Biochemist: The target is a putative enzyme from Acidobacteriaceae.

Target sequence: MILFDPEEAAASGVAGLPVRSTLGRALAAAQAAVGLSGEVTVMLTTDVGIRRLNRRFRGKNKATDVLSFPAADPALGVAGDLAISVETAERQAAEQGHGLNVELRVLMLHGILHLAGYDHETDAGEMAALEARLRERLRLPQGLIERAGIERIGLDAAAGRRKKRT

Starting binder: MSRRRRRGVEYGGHLALLALMLDRGFSEDEVAEIIAEILRRALPSSREQIEAFLEIIMREAREESPELARRFESVRRRVERKMR

This is the structural model for those sequences.
């Protein structure tokens, strides 16, 4: 499900912002590609909104591009939530030379991987490697993680994969 | 909020998003409609599953603040009416 922060909808009037149904289809495609079952809700918000979430619920006082909040009990058929800063996505889209709609799809895929239990801050690059493969499948451009050149290391040294081998 | 409670807080993510919605001007009825839509999409939704989902949110709201707990009690009642 796709939600818009009222301040994002009122303040931006963003002409390049895709319609809810387009984003909903992109979300479903990302979930299928990752193999994440359950309902996901994505809120498109501002830098202020995502910084507030990051401070209050993650203990960090900074804006970021995407936050993920996995469900407490996946057995209830709900996988979790994502928050995406449209303002940060616009800046990143400009840096990468693609449209906002493409960047939002890239960020949704990244967030879905986090909801599935991947964590690029604690792994050895396995999330980045998987993300690169899934971007190719979804016909999405390569992202910032790919520019770091860690794709092959991530596939072989996947800490999440080693945990899941049990 | 301790990192050792990471699953309870970081994985109870619906409170975070729903609290932001209230702070950003969504009404309690609008938040309740969003929760009801989440539950309708999450198949199958038995009465026990609806109550379990709402109790997770209520527990986290009580741990966060008394004001948030009061707002989510109203939200919970509205969800229960919408899910009949």
């Amino acid at each position: 499900m796709i939600l818009f922060d009222p301040e994002e909808a009122a303040a931006s009037g963003v002409a390049g912002l895709p319609v809810r149904s387009t984003l909903g289809r992109a979300l479903a495609a990302a979930q299928a590609a990752v193999g994440l079952s359950g309902e996901v809700t994505v809120m498109l918000t501002t830098d202020v909104g995502i910084r507030r979430l990051n401070r209050r619920f993650r203990g960090k006082n900074k804006a970021t591009d995407v936050l993920s909040f996995p469900a407490a009990d996946p057995a209830l058929g709900v996988a979790g939530d994502l928050a995406i800063s449209v303002e940060t996505a616009e800046r990143q889209a400009a840096e990468q030379g693609h449209g906002l709609n493409v960047e939002l799809r890239v960020l949704m895929l990244h967030g879905i991987l986090h909801l599935a239990g991947y964590d690029h801050e604690t792994d050895a690059g396995e999330m980045a490697a998987l993300e690169a493969r899934l971007r190719e499948r979804l016909r999405l451009p390569q992202g910032l993680i790919e520019r770091a050149g860690i794709e092959r290391i991530g596939l072989d040294a996947a800490a999440g994969r080693r945990k899941k081998r049990t | 909020m301790s990192r050792r409670r990471r699953r309870g807080v970081e994985y109870g993510g619906h409170l975070a998003l729903l609290a932001l919605m209230l702070d950003r001007g969504f009404s309690e009825d609008e938040v309740a409609e969003i929760i009801a839509e989440i539950l309708r999409r999450a198949l199958p939704s038995s009465r026990e599953q609806i109550e379990a989902f709402l109790e997770i949110i209520m527990r986290e709201a009580r741990e966060e603040s008394p004001e948030l707990a009061r707002r989510f009690e109203s939200v919970r009642r509205r969800v229960e009416r919408k899910m009949r």

Structural biologist: The structures, and whether a mutation strengthens, weakens or preserves binding, all come from computation rather than measurement.

Biochemist: Binder R41, in helix 2, forms a salt bridge with target E39. Is R41->Y predicted to retain less affinity than the starting design?

Structural biologist: Yes, far less. No reliable binding arrangement emerges, so the loss of the positive charge is only a possible cause. The starting binder remains the working design.

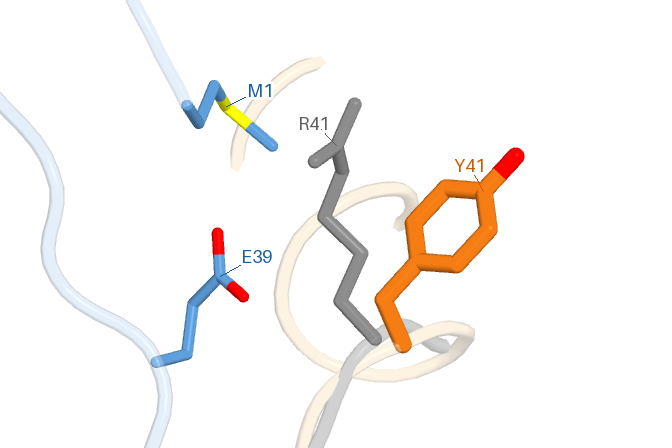
Binder R41->Y beside target M1 and E39, with the old side chain gray, the new one orange and target residues blue. In every panel, a dashed line is a polar contact in that particular model; the description keeps to bonds found in a majority of the models.

Biochemist: Binder E10 sits in a loop without lasting target contact. Would E10->T be worth keeping?

Structural biologist: Not especially; predicted binding hardly changes. Threonine finds no steady partner either.

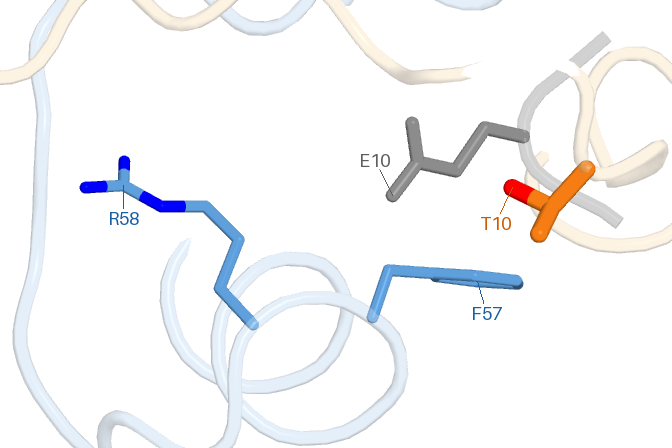
Binder E10->T, with target F57 and R58.

Biochemist: Its neighbor Y11 grazes target P70, A71 and A72. After Y11->L, is modelled binding more or less avid?

Structural biologist: Apparently neither. Leucine only brushes target F57, trading one marginal contact for another.

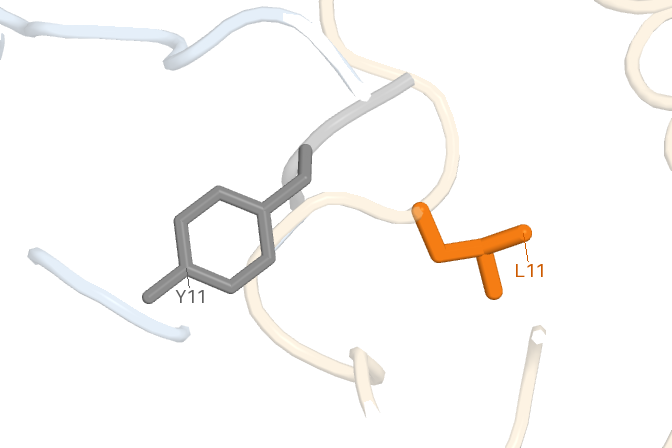
Binder Y11->L, with the old binder overlaid on the new pose and no target residue near enough to draw.

Biochemist: Binder I56, in helix 3, lightly touches target A72, D73 and L76. Is I56->F expected to bind worse?

Structural biologist: No, about equally. The ring rests against target A72, but the binder shifts and its D23 loses a salt bridge to target R56. Gain and loss may cancel.

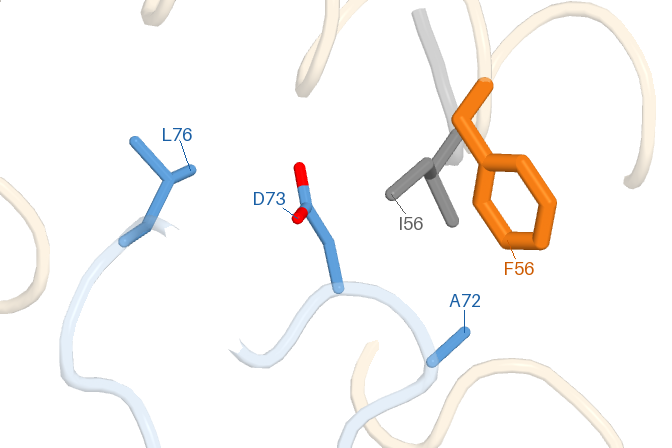
Binder I56->F, with target A72, D73 and L76.

Biochemist: Back to binder R41, paired with target E39. Would R41->E count as affinity-maturing?

Structural biologist: No, it erodes predicted affinity. The salt bridge disappears and the glutamate scarcely meets target E39, probably because the two negative charges repel.

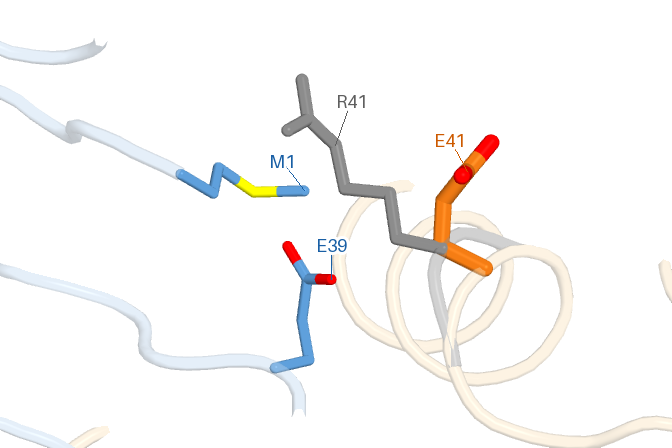
Binder R41->E, with target M1 and E39.

Biochemist: Binder A16, early in helix 1, lies against target F57 and F69. Does A16->F retain less affinity?

Structural biologist: No, computed affinity is about the same. Phenylalanine keeps both contacts and reaches target R56, so extra bulk seems to fit without helping.

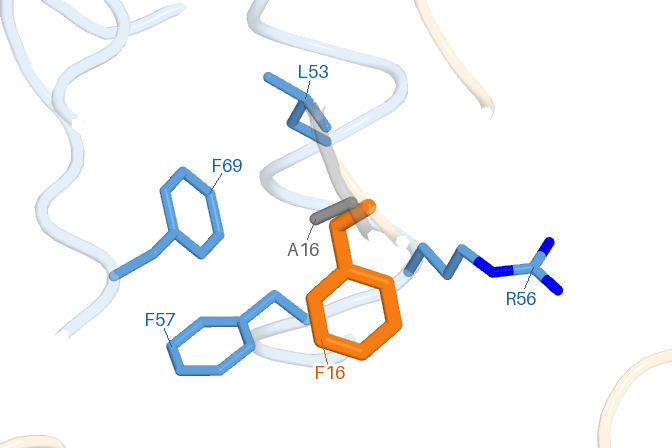
Binder A16->F, with target L53, R56, F57 and F69.

Biochemist: Binder E37, in helix 2, leans on target M1. Would E37->R be worth adopting?

Structural biologist: Not especially; predicted binding barely moves. Arginine still meets target M1 but approaches the like charge of target R20, while binder Y11 gains contact with target F57. Either charge appears acceptable at this position.

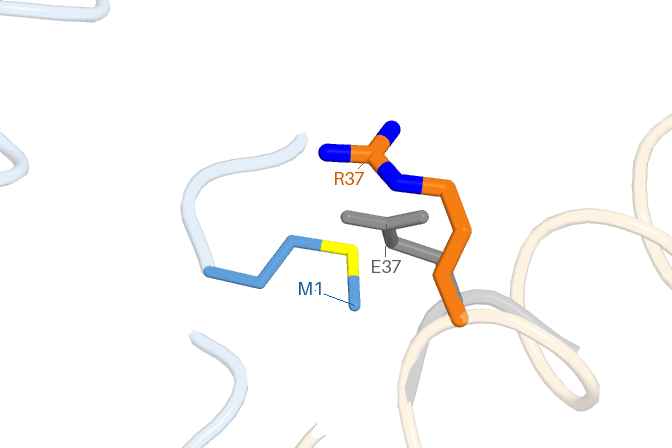
Binder E37->R, with target M1.

Biochemist: Take binder A16 again, against target F57 and F69. After A16->P, is binding more or less avid?

Structural biologist: Far more avid in the prediction, and this becomes the working design. Proline keeps both aromatic partners, binder Y11 settles against target F57, and binder H14 loses its backbone hydrogen bond to target D81. Those contacts don't readily explain the gain. Proline often suits a helix's first turn, so it may hold the backbone in its binding shape.

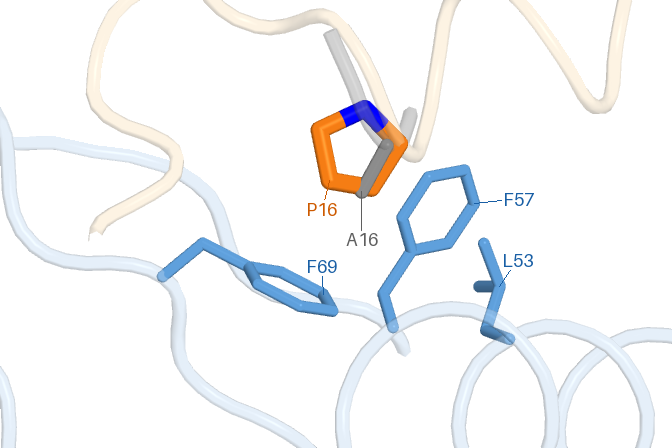
Binder A16->P, with target L53, F57 and F69.

Biochemist: Binder L18, in helix 1, has no consistent target partner. Is L18->I expected to bind worse than the new working design?

Structural biologist: No, about equally. Isoleucine also stays off the target. Binder L17 picks up target T41 and binder F26 picks up target M43, while binder D23 loses its bridge to target R56. Leucine stays.

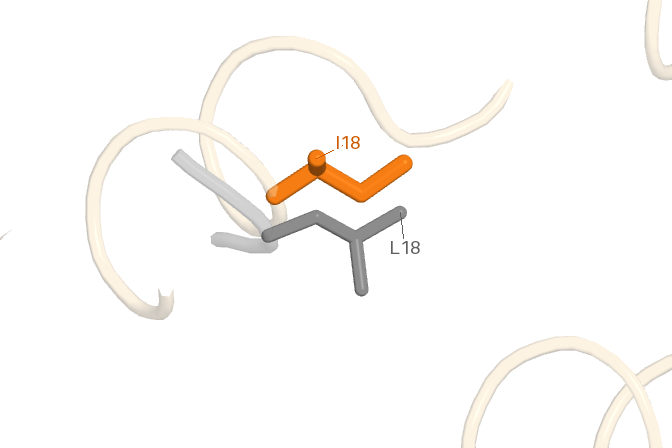
Binder L18->I, with no target residue near enough to draw.

Biochemist: Would E37->P, at the binder position resting on target M1, mature affinity?

Structural biologist: No, predicted affinity falls sharply. Proline makes no lasting contact, binder R41 leaves target M1 and E39, and binder D23 loses its salt bridge. New contacts from binder E10 and L17 don't compensate. Since arginine is tolerated here, the likely trouble is proline distorting helix 2.

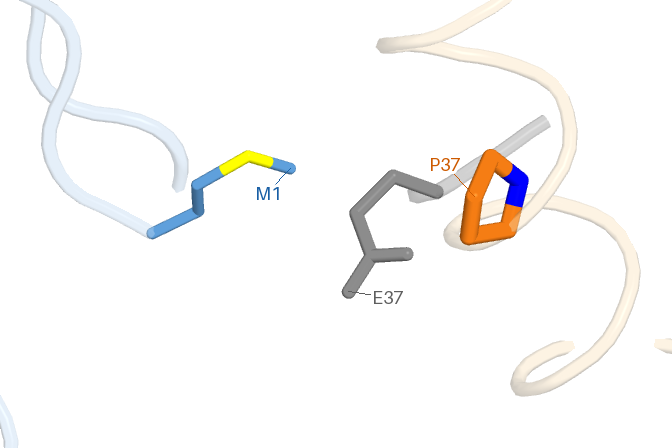
Binder E37->P, with target M1.

Biochemist: Binder P16 sits against target F57 and F69. Does P16->V retain less affinity?

Structural biologist: Yes, far less by computation. Yet valine keeps both partners and adds target L53, and binder H14 regains its backbone hydrogen bond. Alanine, phenylalanine and valine all reach the same rings, which suggests proline's advantage lies in its constrained backbone.

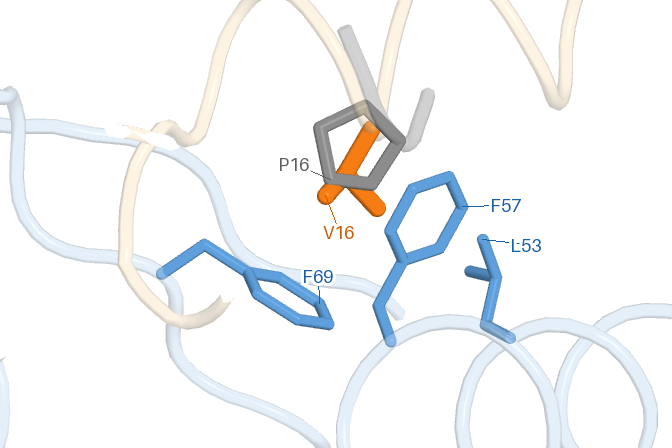
Binder P16->V, with target L53, F57 and F69.

Biochemist: Binder F53, in helix 3, nestles against target L76 and V78. Would F53->R be worth keeping?

Structural biologist: No, predicted binding declines steeply. Arginine reaches the same residues, but its charge probably suits that hydrophobic loop patch poorly. Binder D23 also loses its bridge to target R56.

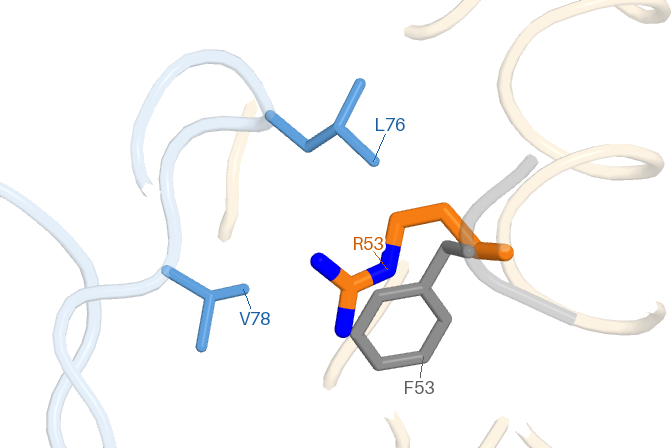
Binder F53->R, with target L76 and V78.

Biochemist: Binder G13, in the loop before helix 1, makes no stable contact. After G13->A, is modelled binding more or less avid?

Structural biologist: More avid, it seems, so A13 joins P16 in the working design. Alanine forms a backbone-to-backbone hydrogen bond with target P70 and fits against target G80 and D81, while binder L17 gains target L53. The methyl group probably adds packing and steadies a flexible loop.

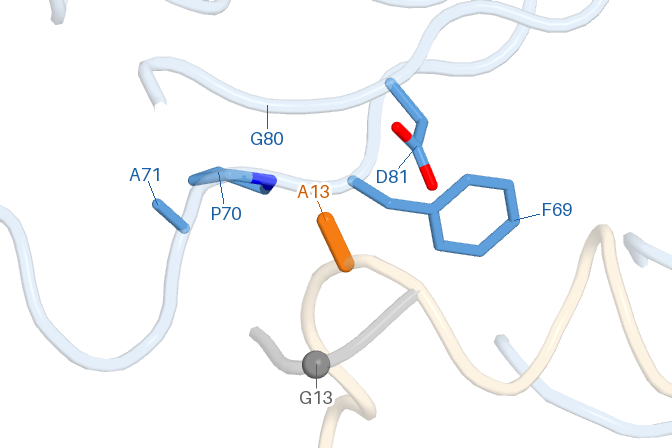
Binder G13->A, with target F69, P70, A71, G80 and D81.

Biochemist: Binder R41 now lies along target M1 and E39. Is R41->Y expected to bind worse in this setting?

Structural biologist: Yes, far worse. Tyrosine still touches target E39, but the binder shifts and its A13 loses both the hydrogen bond and the packing. Arginine has no salt bridge in this working design, so its long, flexible shape may matter as well as its charge.

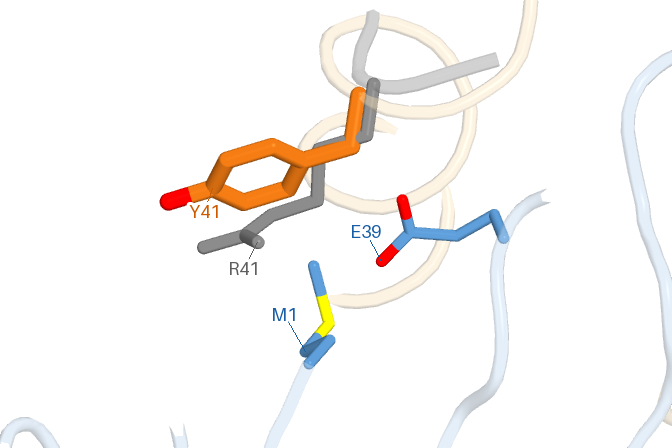
Binder R41->Y, with target M1 and E39.

Biochemist: Binder A42, in helix 2, skims target L76, G77 and V78. Would A42->E be affinity-maturing?

Structural biologist: No, it greatly erodes computed affinity. Glutamate presses against target E39, G77 and V78. The contact is closer, but it probably crowds the loop and puts one acid beside another.

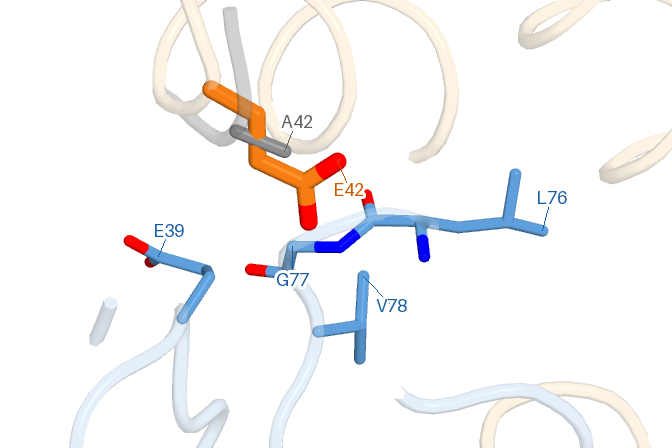
Binder A42->E, with target E39, L76, G77 and V78.

Biochemist: In the working design, binder E10 forms a salt bridge with target R58. Does E10->Q retain less affinity?

Structural biologist: No, it is predicted to retain about the same. Glutamine holds no steady contact, so that bridge seems to contribute little. E10 stays.

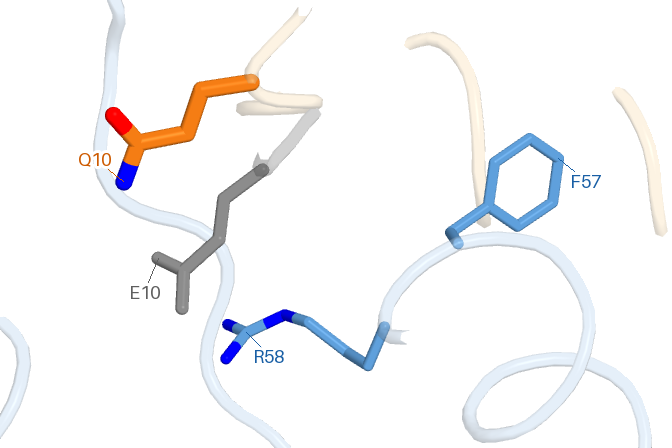
Binder E10->Q, with target F57 and R58.

Biochemist: Which design comes out best overall?

Structural biologist: The one carrying G13->A and A16->P. It is predicted to bind far better than the start, with a confidently modelled interface.

Final binder: MSRRRRRGVEYGAHLPLLALMLDRGFSEDEVAEIIAEILRRALPSSREQIEAFLEIIMREAREESPELARRFESVRRRVERKMR

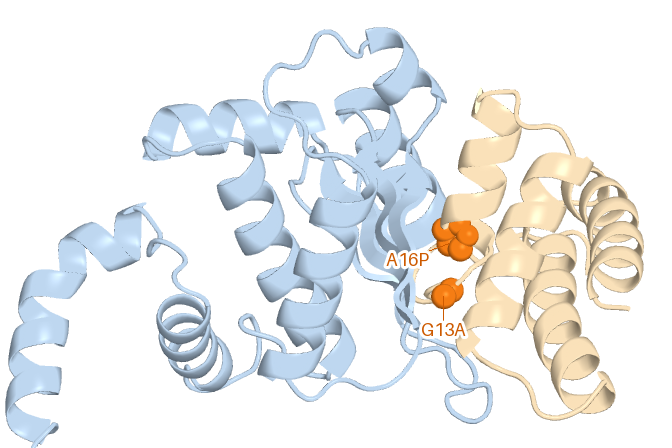
The final complex, with the target pale blue, the binder pale orange and the side chains from G13->A and A16->P as orange spheres.

Biochemist: So what does this target want from a binder?

Structural biologist: The predictions favor small, backbone-restraining residues where the binder's loop enters helix 1: alanine at 13, against target P70, G80 and D81, and proline at 16, against target F57 and F69. They also favor keeping a long, positive arginine at binder position 41 near target E39, a small alanine at 42, and a hydrophobic ring at 53 against target L76 and V78.

Other parts of the modelled interface are untested by mutation. The binder's hydrophobic L17, L20 and M21 cover the area around target M43 and L53, and its I34 and I38 meet target L3 and M1. Binder H14 hydrogen-bonds to target D81, binder R24 pairs with target D5, and the binder's acidic D23 and E64 pair with target R56.

On the binder, the predictions disfavor glutamate at 41 or 42, tyrosine at 41, arginine at 53, valine in place of proline at 16, and proline at 37 within helix 2. Added contacts alone are a poor guide to predicted binding here, where backbone shape and compatible chemistry appear to count for more.